Q: What surface of the target does the binder cover?

A: The target is an HMA domain-containing protein from Clostridium. The binder, a nanobody, lies along one of its beta strands and reaches a nearby helix, loops and a neighbouring strand. All structures and binding outcomes here are computed predictions, not laboratory measurements.

Q: The target sequence is: MSQYKLDINGIVNLSDYSSIYDYIDIVGEEDKLTVNIKDDDRDNYHIICNMLKDKGFDIIGSKKSSSCKYCILAIRKNTIY

The starting binder is: QVQLVESGGGLVQAGGSLRLSCAASGFTDYHYPMGWYRQAPGKEREFVAAINWEGTSTYYADSVKGRFTISRDNAKNTVYLQMNSLKPEDTAVYYCAVLSLENFLSPDGVDYWGQGTQVTVSS

Folding the sequences together gives this model.
Amino acid sequence: MSQYKLDINGIVNLSDYSSIYDYIDIVGEEDKLTVNIKDDDRDNYHIICNMLKDKGFDIIGSKKSSSCKYCILAIRKNTIY
Amino acid sequence: QVQLVESGGGLVQAGGSLRLSCAASGFTDYHYPMGWYRQAPGKEREFVAAINWEGTSTYYADSVKGRFTISRDNAKNTVYLQMNSLKPEDTAVYYCAVLSLENFLSPDGVDYWGQGTQVTVSS
């Protein structure tokens, strides 16, 4: 089991989403991905969660911490679907 | 402060069914996974089932797959464990748990425990 981390700082545009979408594909089946979103941007949070679900991740949960407004833990269950 | 209140335990004949409930309160800024563990007399507490925050993914111990179903209702902050085809081996105290994000499904992967509810399955 490998663990990956993605830090998202600042405002995210369409090209950033494309880059994020491609990056999360490196995460293998049963691997963990932590996504840290620093800005309190609920729309960005939902878009990122939907990307993760589309790539076969389970969103385990999320919490607020000193380092992020949305600290999301996801585990990839399916690499194809 | 966080509180977990289990209900639904009791005595049931083998082959019967029970539904456990766990109401959670006291959370802020935390979208938590939840689960159920159990402890039989003289044994260590063991994992039974877990569910992610959105209720879309579930995890089960092999000993309960196909018989137990975990679900949740986030409007009520409540998690459920439907237990079907009960066996005497399922006799235990069942604990509701709020699971750690960082240590999800690992040893020490529980942030908060309920007080437990007894399930007794007679033959």

How do they meet?

A: Numbering runs sequentially along each chain, without an antibody scheme. The binder's CDR1 meets target S62 to K64, CDR2 meets target K53 and D58 to I60, and CDR3 covers target I60 to K63, L73 and I75. Each round mutates the binder and is compared with the running best, initially this design.

Q: Does predicted binding rise after S57→D?

A: No, it falls. In CDR2, S57 hydrogen-bonds to target D58, whereas the variant has no reliable bound pose. Placing one carboxylate beside another probably causes repulsion.

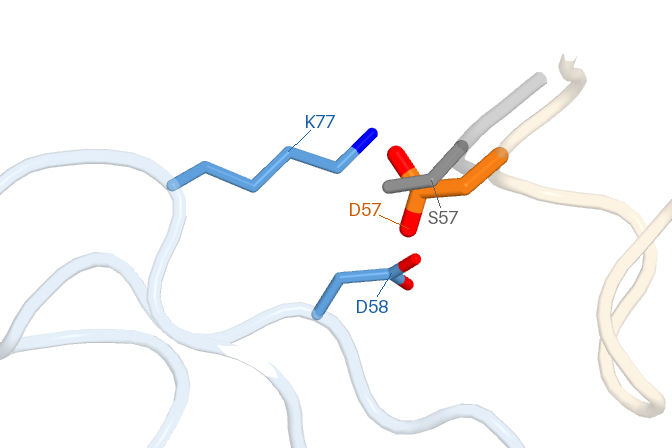
S57→D near target D58 and K77, with the old side chain gray, the new one orange and target residues blue. The close-ups each come from a single predicted structure, whose polar contacts are dashed; a bond that most other predictions lack is treated as absent in the text.

Q: What does S100→D + L101→F do to predicted affinity?

A: It reduces it. In CDR3, S100 has no consistent target contact, while L101 rests against target I60 to K63 and L73. The variant's placement is uncertain. The ring may be too bulky or the charge unwelcome, but their effects cannot be separated.

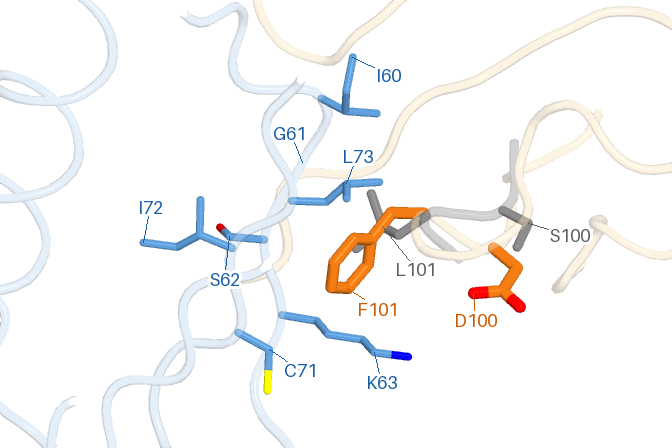
S100→D + L101→F near target I60 to K63 and L73.

Q: Is Y59→R + L101→M a neutral change?

A: No, it is predicted to be detrimental, and no convincing complex forms. Y59 in CDR2 lies against target I60 and K77. Both it and L101 give way to more flexible side chains, and either could be responsible.

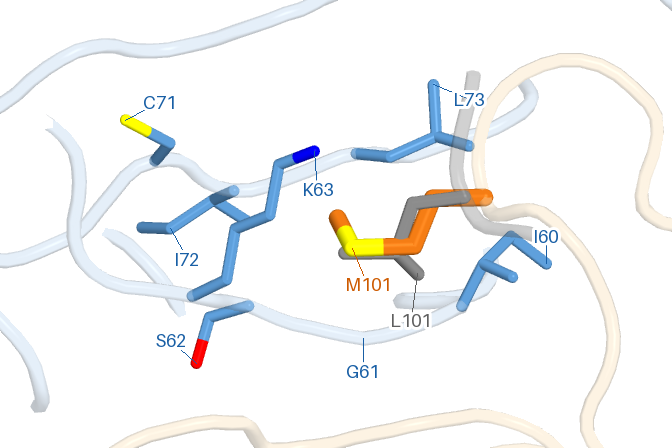
L101→M near target I60 to K63 and L73.

Q: Where does S57→A + Y59→T belong: stronger binder, weaker binder or no change?

A: Weaker binder, by prediction, with no dependable pose. Alanine lacks the hydroxyl that can bond to target D58, and threonine offers I60 and K77 less surface than tyrosine. Either loss could matter.

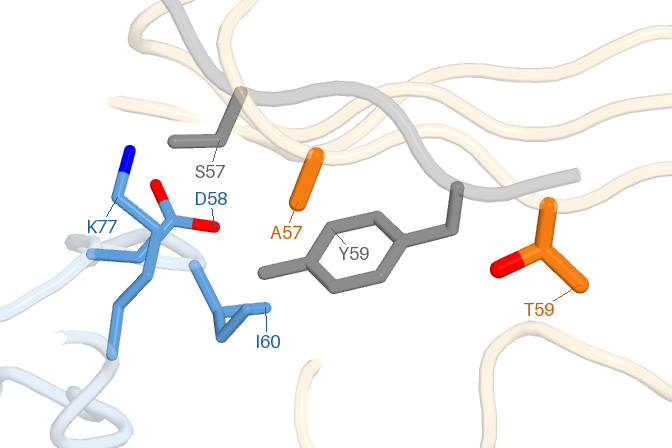
S57→A + Y59→T near target D58, I60 and K77.

Q: After Y59→R alone, does the binder hold the target more or less tightly?

A: Less tightly, the prediction suggests, and its placement is unresolved. Arginine removes the ring from target I60 and may repel K77. This mutation is harmful by itself, so the earlier pairing says little about methionine at 101.

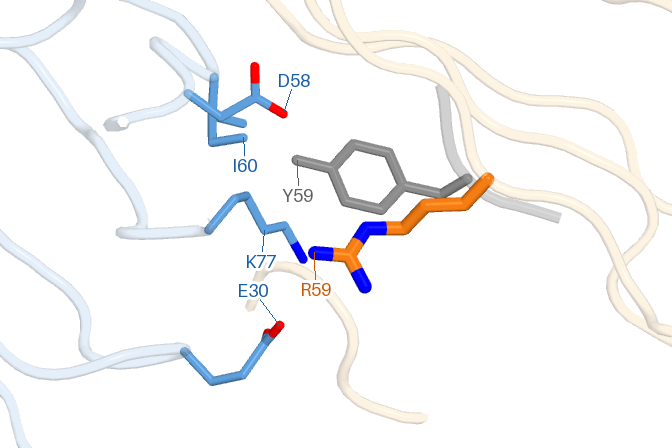
Y59→R near target E30, D58, I60 and K77.

Q: Is N52→I + L101→T an upgrade?

A: Yes, a predicted upgrade, and it becomes the running best. In CDR2, N52 hydrogen-bonds to the backbone of target I59 and touches I60; isoleucine instead lies against D58, I59 and I60. T101 covers less than leucine, keeping target G61 and L73, but adds a hydrogen bond to the S62 backbone.

The pose shifts too: binder D29 gains a salt bridge to target R42, and Y30 gains contact with target S62 and K64, while H31 loses some hold on S62. This round cannot divide the credit between the mutations.

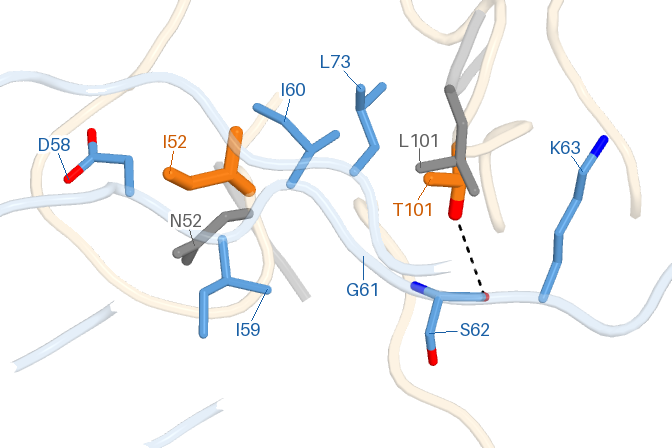
N52→I + L101→T near target D58 to K63 and L73.

Q: Does predicted binding rise after Y30→E?

A: No, it stays about flat, so tyrosine remains. In CDR1, Y30 touches target S62, K63, K64 and Y70 and hydrogen-bonds to the K69 backbone. Glutamate keeps the K63 contact and bonds to the K64 backbone. That bond, and a negative charge among lysines, may offset the lost packing.

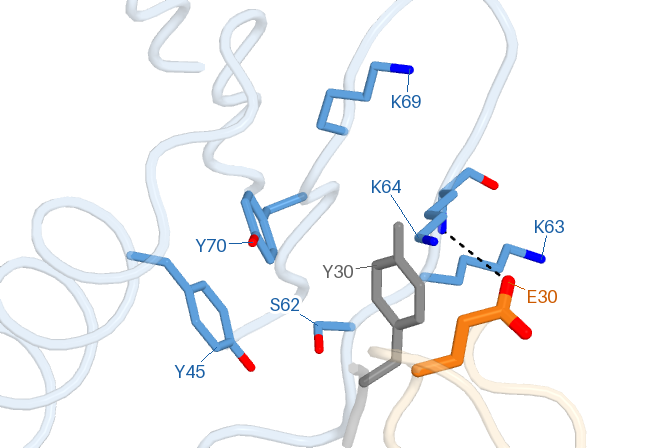
Y30→E near target S62 to K64, K69 and Y70.

Q: What does T101→D do to predicted affinity?

A: It reduces it sharply, leaving no trustworthy pose. Threonine fits against target G61 and L73 while bonding to the S62 backbone. A carboxylate is probably costly to bury in this partly hydrophobic spot.

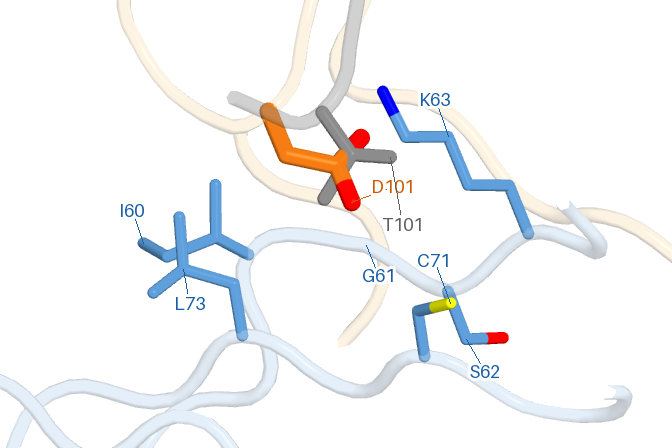
T101→D near target I60 to K63 and L73.

Q: Is Y30→F neutral for binding?

A: No, it is detrimental in the prediction. Without the hydroxyl, the bond to the target K69 backbone disappears and the ring only grazes S62 and K63. The hydroxyl may be what holds the ring in place.

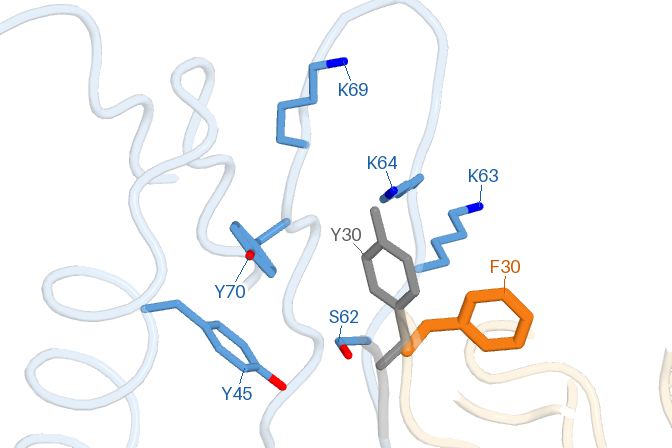
Y30→F near target S62 to K64, K69 and Y70.

Q: How would you classify P33→Y: stronger, weaker or unchanged?

A: A much weaker predicted binder, with no settled pose. P33 in CDR1 sits against target I60. Tyrosine may be too large for that space, and losing proline may also loosen the loop.

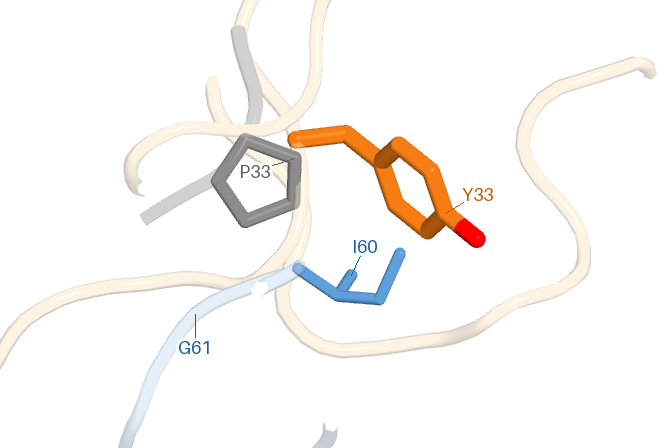
P33→Y, laid onto the earlier design's pose, near target I60 and G61.

Q: After E54→Y, is binding tighter or looser?

A: Much tighter, as modelled, and this becomes the running best. At this CDR2 position, both residues touch target K53 and make a backbone hydrogen bond with I59. Binder W53 now also reaches target K53, and T101 packs against S62, while E102 loses its salt bridge to K63. Two aromatic rings may suit the lysine's long hydrocarbon stem, although the contacts do not fully explain so large a gain.

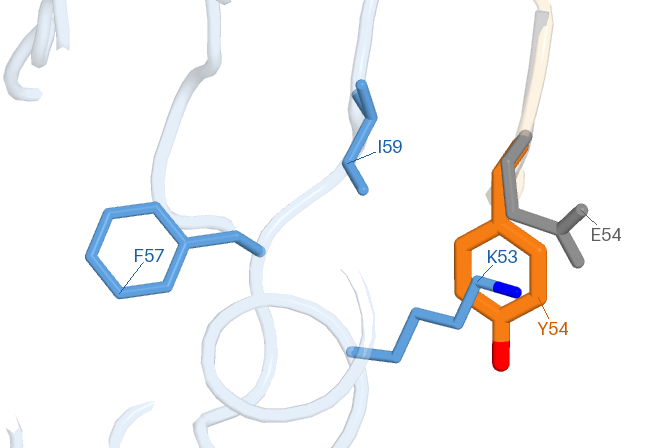
E54→Y near target K53, F57 and I59.

Q: Is S57→H + F104→R an upgrade?

A: No, a large predicted downgrade, without a credible pose. S57 hydrogen-bonds to target D58, and F104 in CDR3 rests on I60. Histidine may crowd the first site and arginine brings charge to the hydrophobic second, but neither can be singled out.

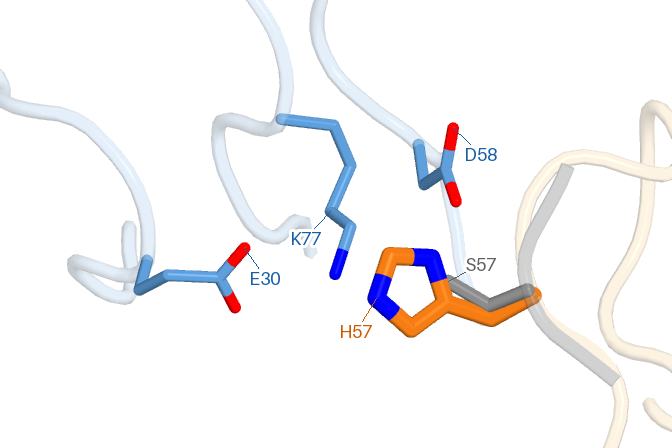
S57→H, laid onto the earlier design's pose, near target E30, D58 and K77.

Q: Does predicted binding rise after Y30→T?

A: No, it falls. Threonine touches target K63 and K64 but loses S62, Y70 and the bond to K69. Gains elsewhere, including the salt bridge from binder E102 to target K63, do not compensate. Tyrosine and glutamate both hydrogen-bond to the target backbone from here, while phenylalanine and threonine do not, which may explain the pattern.

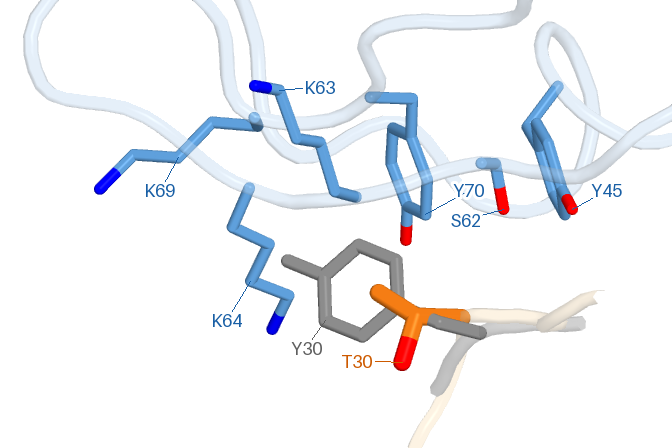
Y30→T near target S62 to K64, K69 and Y70.

Q: What does I52→V + W53→F do to predicted affinity?

A: It leaves it about the same, and the pair is not kept. Valine retains target D58 and I60 but loses I59. Phenylalanine loses target K53, yet still touches I59 and preserves the backbone hydrogen bonds with I59 and I60. Smaller hydrophobic residues seem tolerable here, perhaps because that backbone pairing survives.

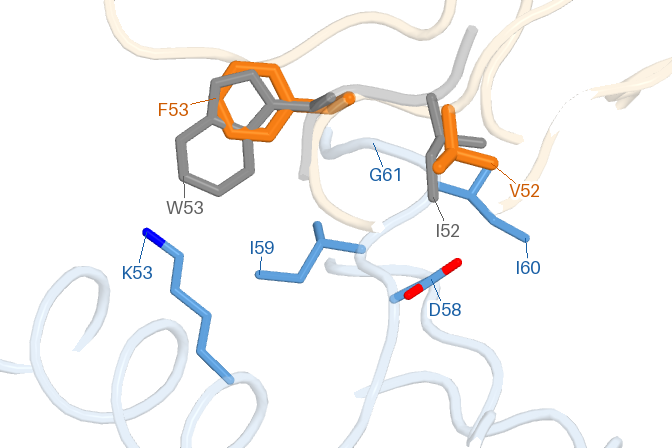
I52→V + W53→F near target K53 and D58 to G61.

Q: Is Y32→M a neutral change?

A: Yes, it is predicted to be about neutral, and tyrosine stays. Either side chain at this CDR1 position only brushes target I60 and S62, so there is probably little to gain or lose.

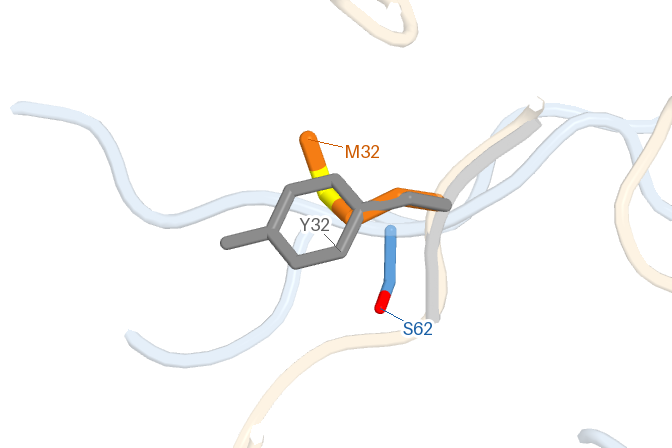
Y32→M near target S62.

Q: Which bin does I52→N go in: stronger, weaker or no change?

A: Much weaker, according to the prediction. Asparagine hydrogen-bonds to target D58 and still touches I60, but gives up isoleucine's packing against D58 and I59. Binder E102 regains its salt bridge to K63 without rescuing the design. This reversal isolates position 52 and suggests that, with Y54 and T101 present, hydrophobic contact there is worth more than a polar bond.

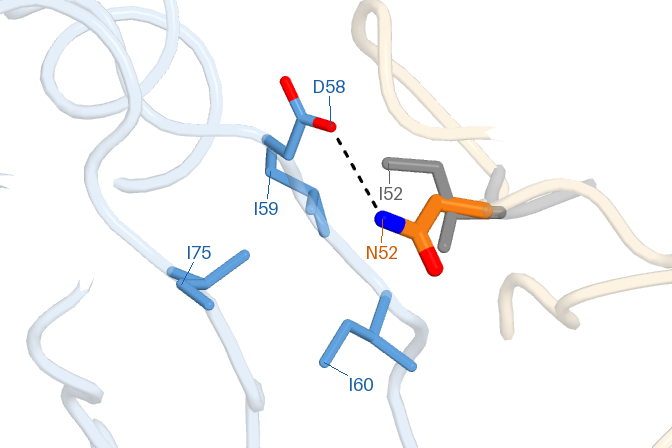
I52→N near target D58 to I60 and I75.

Q: Which design is best overall?

A: The one carrying N52→I + E54→Y + L101→T. It is predicted to bind far better than the start, with a confidently modelled interface. Its sequence is: QVQLVESGGGLVQAGGSLRLSCAASGFTDYHYPMGWYRQAPGKEREFVAAIIWYGTSTYYADSVKGRFTISRDNAKNTVYLQMNSLKPEDTAVYYCAVLSTENFLSPDGVDYWGQGTQVTVSS

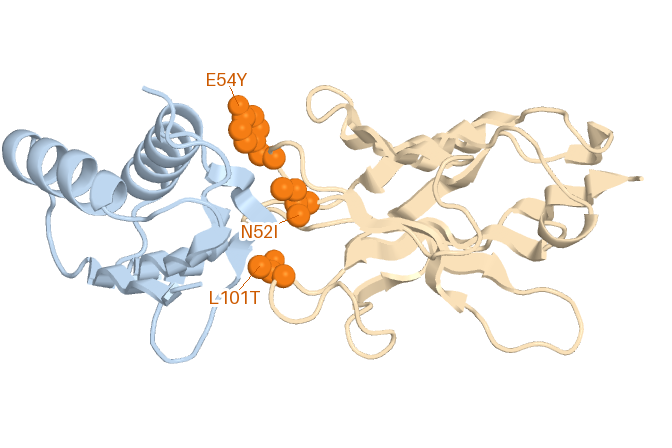
The final complex, with the target pale blue, the binder pale orange and side chains that differ from the start as orange spheres.

Q: What does this target want from a binder?

A: The predictions favor backbone pairing along its strand, from binder W53 and Y54 to target I59 and I60, and from binder H31 to target S62. Around that pairing, they favor a hydrophobic residue at binder 52 and aromatics at 53 and 54, with tyrosine well ahead of glutamate beside target K53.

Binder P33 and F104 also cover target I60, and S57 supplies a small hydrogen-bonding partner for D58. Threonine suits binder 101, although its advantage over leucine is never isolated. Position 30 appears to need a side chain that can hydrogen-bond to the target backbone, next to binder D29 and its salt bridge with target R42. Position 32 looks more forgiving.

The predictions argue against aspartate at binder 57 or 101, a bulky ring at 33, asparagine at 52, phenylalanine or threonine at 30 and, at least in the starting pose, arginine at 59. They favor close packing and backbone hydrogen bonds over preserving every salt bridge.